# Mutating a nanobody against a Photobacterium YqcC-like protein

The target is a YqcC-like domain-containing protein from *Photobacterium*. The site spans several helices and neighboring loops, with a mix of aromatic, aliphatic and charged side chains.

Target sequence: MDRARHCHQLLEKLATVLQENGYWETKSPSVEALSSSQPFAIDTLRCEQWLQWVFIPKLSHLIAMNMALPAAFEISPYVEEAMKEAKGLVAILAVTRELDQLFKSK

The binder is a nanobody, a single antibody domain whose framework supports three variable loops, CDR1 to CDR3.

Starting nanobody: QVQLVESGGALVQPGGSLRLSCAASGFTSGLPFASWYRQAPGKEREWVAAIDIYRGTTSYEDSVKGRFTISRDDARNTVYLQMNSLKPEDTAVYYCARISLEGFLTDRYWGQGTQVTVSS

Residues are numbered sequentially along each chain, without an antibody numbering scheme. All structures and effects on binding are computed, and none has been tested experimentally. Each mutant is made from the running best and compared with it.

## 1. T106S

In CDR3, T106 rests against target F40, P77 and Y78 and hydrogen-bonds to the E74 backbone through both its main chain and its side chain. With serine, predicted affinity increases, and this mutant becomes the running best.

S106 keeps the E74 bonds, loses the P77 contact and adds a hydrogen bond to the Y78 backbone. Elsewhere, binder Y60 loses its bond to target E85. Serine is threonine minus a methyl group, so it probably fits a cramped spot more easily.

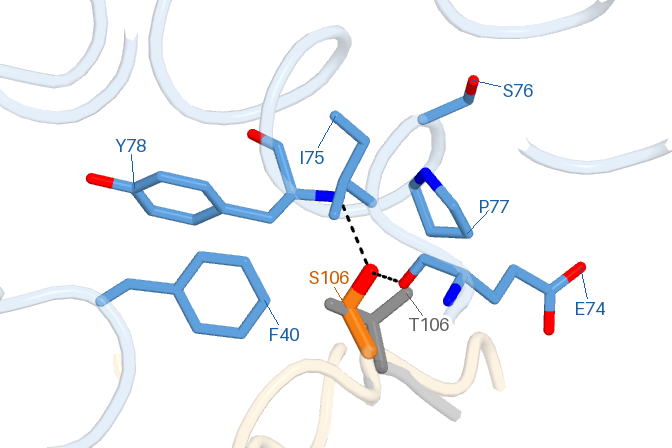
T106S beside target F40, E74, P77 and Y78, with the old side chain gray, the new one orange and target residues blue. Here and below, any dashes link polar atoms that lie close in one sampled model; only those that persist from model to model count as bonds in the text.

## 2. F104W

CDR3 residue F104 lies against target W50, F55, K58 and F73, while its backbone pairs with that of E74. Tryptophan increases predicted affinity, making T106S/F104W the running best.

W104 retains these contacts and also reaches target L59, and binder S106 now touches target P77. The larger ring likely fills this mostly hydrophobic pocket more completely.

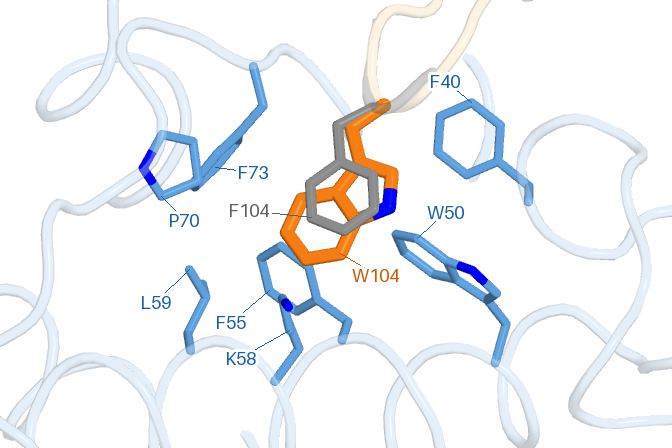
F104W among target W50, F55, K58, L59 and F73.

## 3. D52R

D52, in CDR2, has no consistent contact with the target. Reversing its charge leaves predicted affinity about the same, and the running best stands.

R52 hydrogen-bonds to the backbone of target A82, but binder Y54 and S59 lose contact with target D43 and E85, respectively. The gain and losses may cancel.

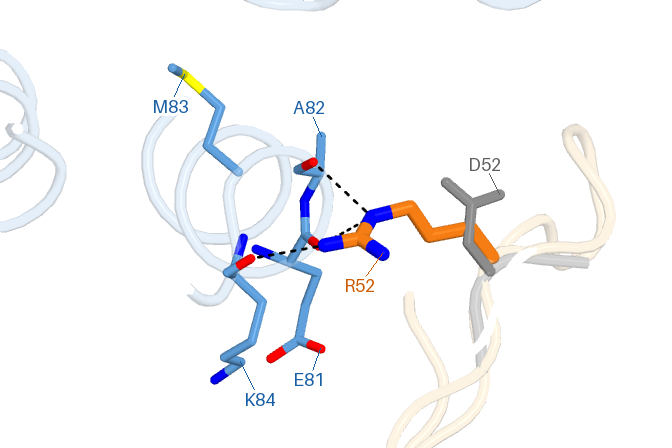
D52R near target E81, A82, M83 and K84.

## 4. I99L

In the running best, I99 of CDR3 sits against target P77 and E81. Predicted affinity is essentially unchanged with leucine, so isoleucine stays.

L99 also reaches target Y78, and target P77 gains contacts with binder R108 while losing S106. The two isomers seem to fill the space equally well, despite the added contacts.

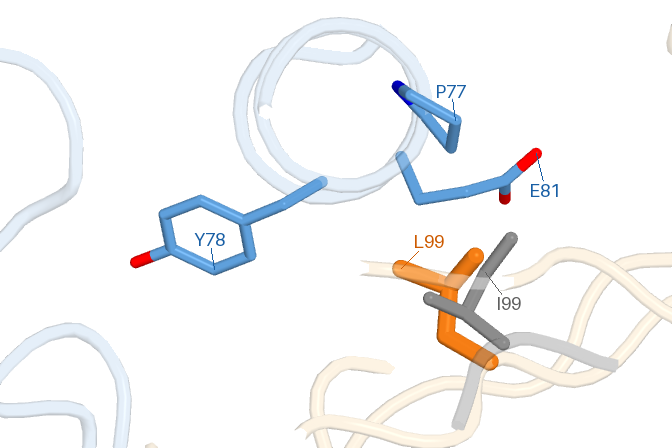
I99L beside target P77, Y78 and E81.

## 5. L105I

L105, in CDR3, leans on target F73. Isoleucine makes no clear difference to predicted affinity and is not carried forward.

I105 touches the same ring, suggesting that either branching pattern supplies the nonpolar surface needed here.

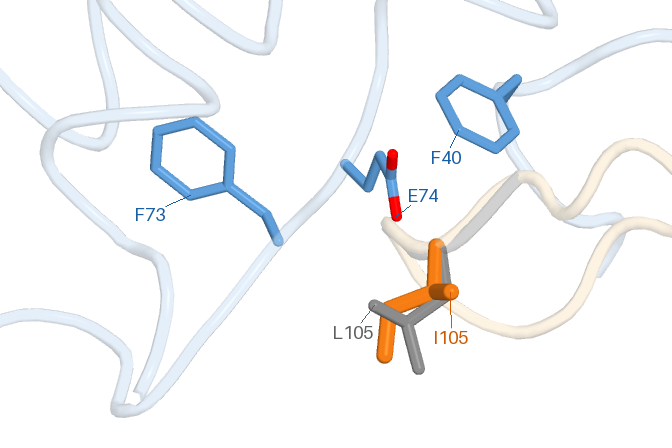
L105I near target F40, F73 and E74.

## 6. S106M

Binder S106 nestles among target F40, P77 and Y78, hydrogen-bonding to the E74 and Y78 backbones. Methionine sharply decreases predicted affinity, and serine stays.

The mutant cannot be placed reliably on the target, so its contacts are unknown. A long side chain probably has no room where CDR3 runs so close to the target backbone.

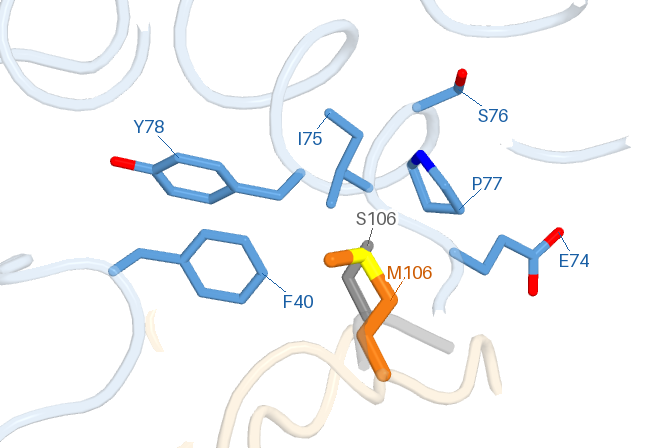
S106M with target F40, E74, P77 and Y78.

## 7. S106T

This mutation restores the original threonine, now alongside W104, replacing the serine that bonds to the target's E74 and Y78 backbones. Predicted affinity decreases, and the reversion is dropped.

T106 lacks the Y78 hydrogen bond. Binder Y60 regains its bond to target E85, and binder I99 touches target Y78, but these do not compensate. As in the first mutant, the methyl group appears to crowd the site.

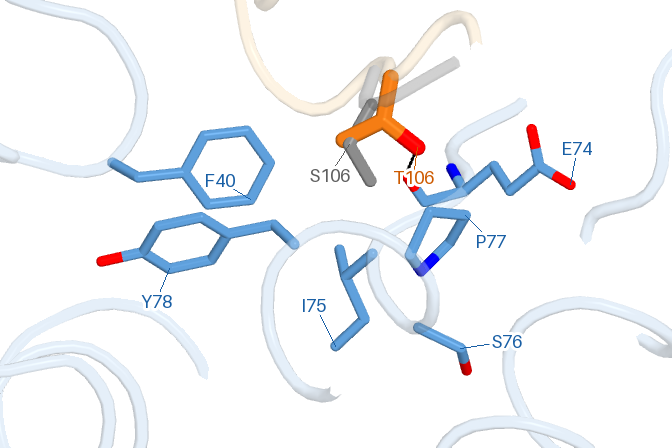
S106T beside target F40, E74, P77 and Y78.

## 8. F33K

The ring of F33, in CDR1, covers target I42, Y78, E81 and A82. With lysine, predicted affinity decreases, so F33 remains.

K33 still touches E81 and A82 and hydrogen-bonds to the A82 backbone, but it loses I42 and Y78 and forms no salt bridge with E81. Covering the hydrophobic residues seems to matter more than bringing a positive charge near the glutamate.

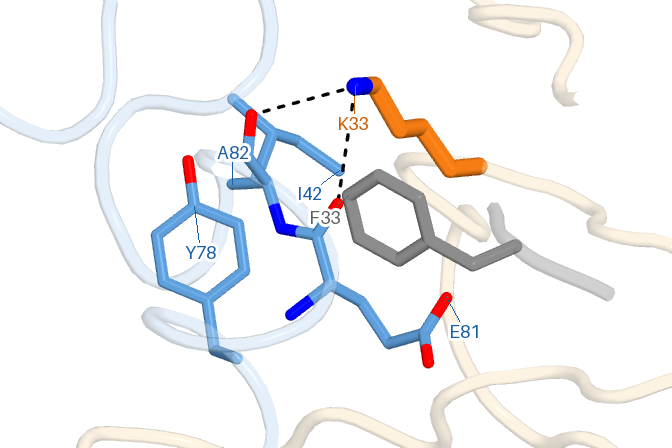
F33K among target I42, Y78, E81 and A82.

## 9. R108D

R108, near the end of CDR3, forms salt bridges with target E80 and E81. Aspartate brings a large decrease in predicted affinity and is discarded.

Both bridges vanish, and D108 only grazes target P77. Besides removing an attraction, the mutation puts a negative charge near two glutamates, which likely repel it.

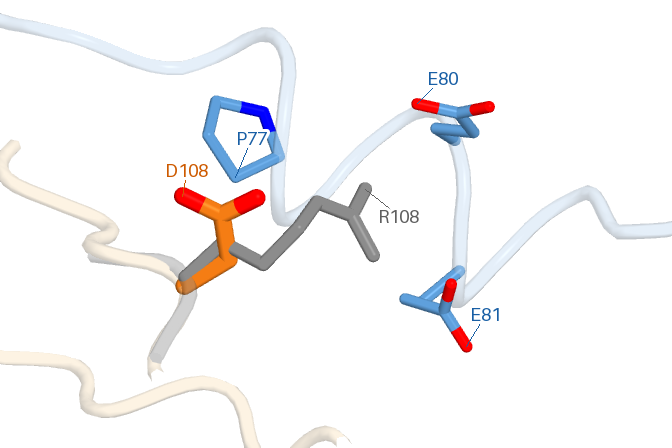
R108D near target P77, E80 and E81.

## 10. S35F

In CDR1, S35 hydrogen-bonds to target E81. Predicted affinity decreases steeply with phenylalanine, and the running best is unchanged.

F35 presses on E81 without offering a hydrogen bond, while binder S59 and S106 lose contact with target E85 and P77, respectively. The ring probably both crowds the interface and shields a carboxylate that needs a polar partner.

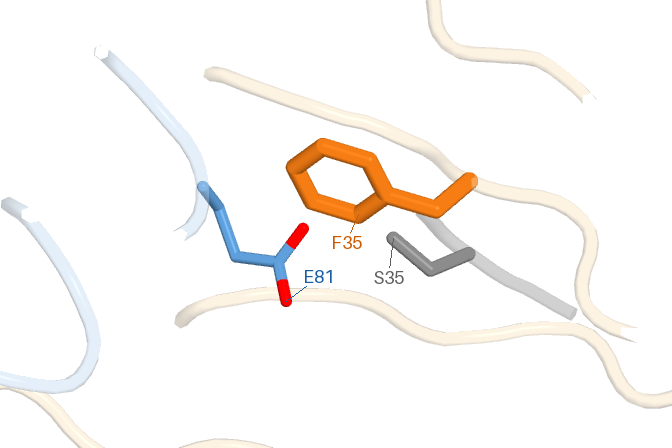
S35F beside target E81.

## 11. I99Y

Binder I99 lays an aliphatic side chain against target P77 and E81. Tyrosine greatly decreases predicted affinity and is not kept.

Y99 holds both contacts and adds a hydrogen bond to E81, but binder R108 loses its salt bridge to that same glutamate. Since leucine is tolerated here, the likely problem is a bulky ring disturbing a valuable neighboring interaction.

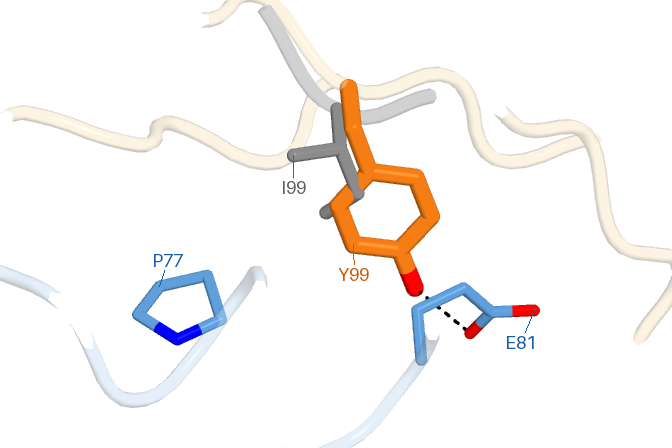
I99Y beside target P77 and E81.

## 12. L105P

Binder L105 touches target F73 and lies between W104 and S106. With proline, predicted affinity decreases sharply, so leucine stays.

P105 loses F73 and only brushes target E74. Binder W104 loses its backbone bond to E74, and S106 no longer rests against target P77 and Y78. Unlike isoleucine, proline locks the main chain into a ring, which probably bends this stretch out of alignment with the target.

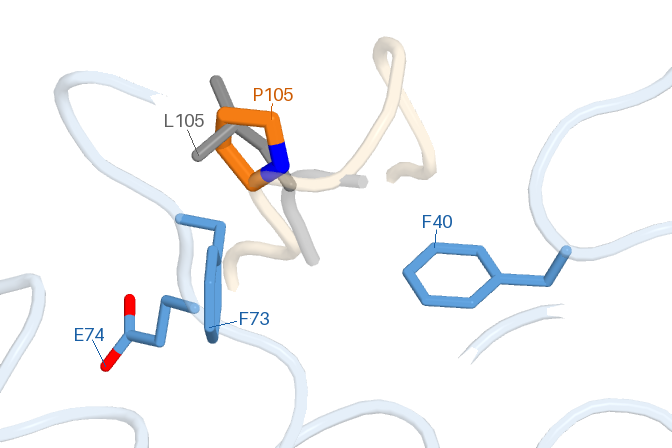
L105P near target F40, F73 and E74.

## 13. R55V

In the running best, R55 of CDR2 only skims target I42, L45, R46, C47 and Y78. Valine decreases predicted affinity and is set aside.

V55 makes no lasting contact, and binder S106 loses target P77. Such light contacts do not clearly explain the result, though arginine's reach or its longer-range attraction to acidic residues may contribute.

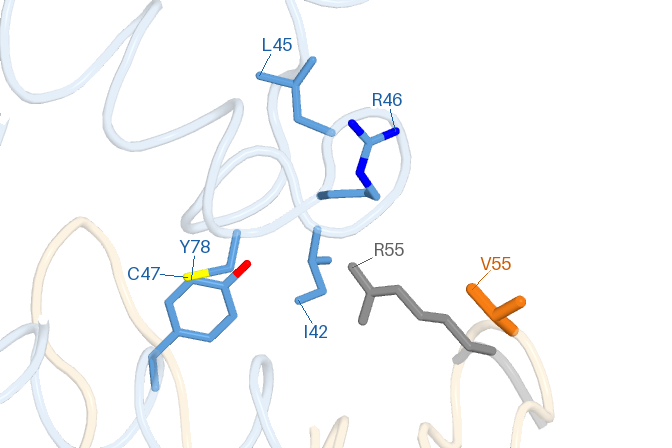
R55V with target I42, L45, R46, C47 and Y78.

## 14. S106L

Leucine replaces the CDR3 serine that touches target F40, P77 and Y78. A large decrease in predicted affinity follows, and S106 is retained.

No dependable bound arrangement emerges. Although the surrounding side chains are largely nonpolar, there seems to be too little space for leucine to benefit.

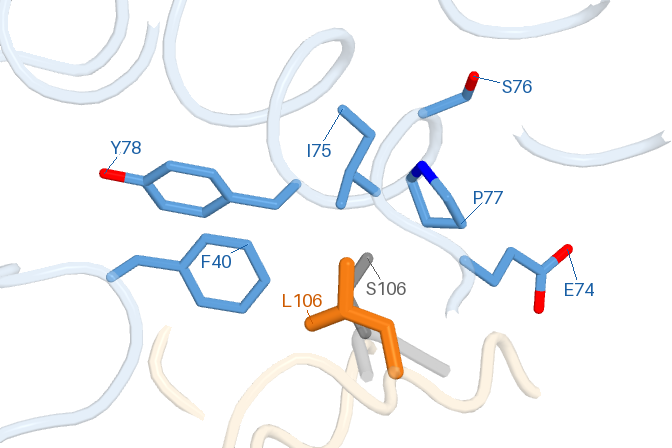
S106L with target F40, E74, P77 and Y78.

## 15. S106I

Isoleucine, which branches closer to the main chain, replaces the same serine and its hydroxyl bonds to the target backbone. Predicted affinity decreases greatly, leaving the running best in place.

The modeled complex is again too uncertain to read contacts from. Isoleucine is branched like threonine but larger and without a hydroxyl, so its heavier penalty fits a size limit.

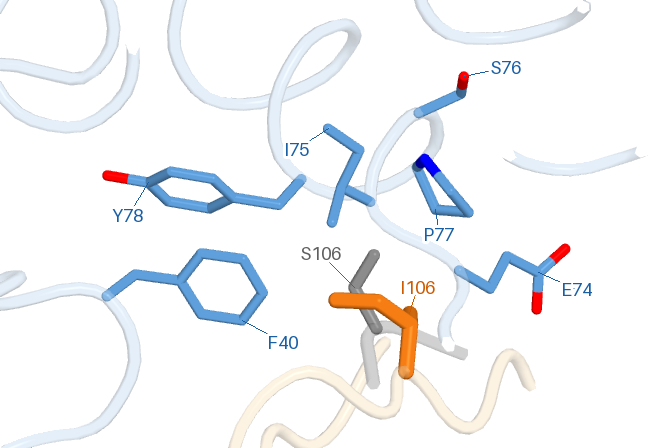
S106I with target F40, E74, P77 and Y78.

## 16. S35R

Arginine takes the place of S35, the CDR1 residue that hydrogen-bonds to target E81. Predicted affinity decreases, and serine stays.

R35 forms a salt bridge with E81, bonds to its backbone and touches target K84. Elsewhere, binder Y54 gains target Q38, while binder S59 and S106 lose target E85 and P77. Accommodating the long side chain may shift the interface, with the charge pairing making it less costly than phenylalanine.

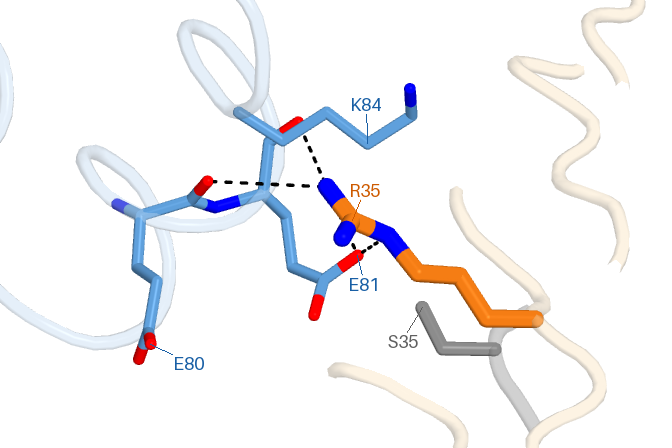
S35R near target E80, E81 and K84.

## 17. G103D

G103, in CDR3, makes only glancing contact with target P39 and F40. Predicted affinity holds about level with aspartate, and glycine is kept.

D103 is just as peripheral. Its side chain probably faces solvent, where a charge neither helps nor costs much.

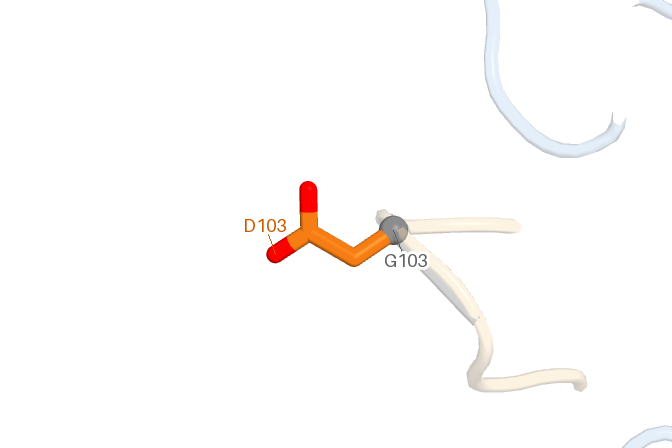
G103D, with no target residue close enough to be drawn.

## 18. S106G

Glycine removes the side chain with which binder S106 touches target F40, P77 and Y78. Predicted affinity stays about the same, and the running best keeps serine.

G106 retains only the main-chain hydrogen bonding to target E74. This suggests that small size and backbone pairing matter more here than the hydroxyl's bonds, and that serine's advantage over threonine comes mainly from reduced crowding.

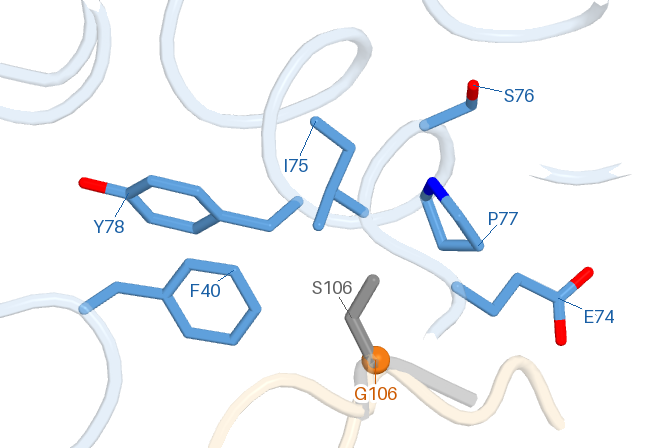
S106G beside target F40, E74, P77 and Y78.

## The final design and what the target wants

The best design overall is T106S/F104W, with a large increase in predicted affinity over the start.

Final nanobody: QVQLVESGGALVQPGGSLRLSCAASGFTSGLPFASWYRQAPGKEREWVAAIDIYRGTTSYEDSVKGRFTISRDDARNTVYLQMNSLKPEDTAVYYCARISLEGWLSDRYWGQGTQVTVSS

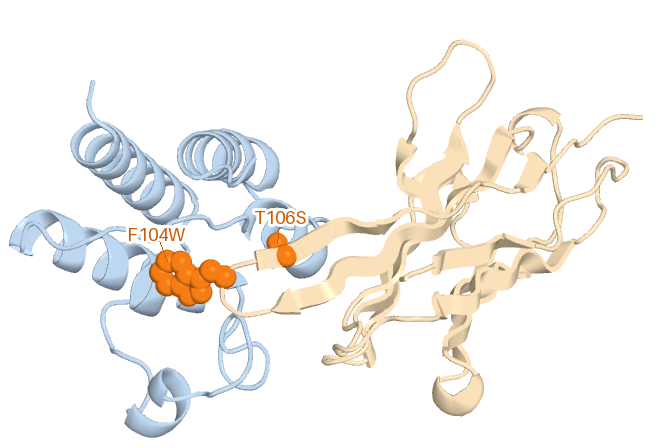
The final complex, with the target pale blue, the binder pale orange and the mutated side chains W104 and S106 as orange spheres.

The predictions favor a CDR3 that pairs its backbone with target E74 through binder positions 104 and 106. Position 104 suits a large aromatic, with tryptophan preferred to phenylalanine in the pocket of target W50, F55, K58, L59 and F73. Position 106 should be tiny, either serine or glycine: threonine is less favorable, and methionine, leucine and isoleucine are far less so. Leucine or isoleucine serves at both 99 and 105, but tyrosine at 99 and proline at 105 are strongly disfavored.

Around target E80 and E81, the predictions favor arginine at binder 108 and a small polar residue at 35, and argue against an acid at the former or bulk at the latter. They also favor keeping binder F33 over target I42 and Y78 and, for less clear reasons, R55. Framework residues Y37 and W47 contact the target around K84, but their importance is untested. Throughout, an added hydrogen bond or salt bridge does not by itself increase predicted affinity; the side chain apparently also has to fit without disturbing its neighbors.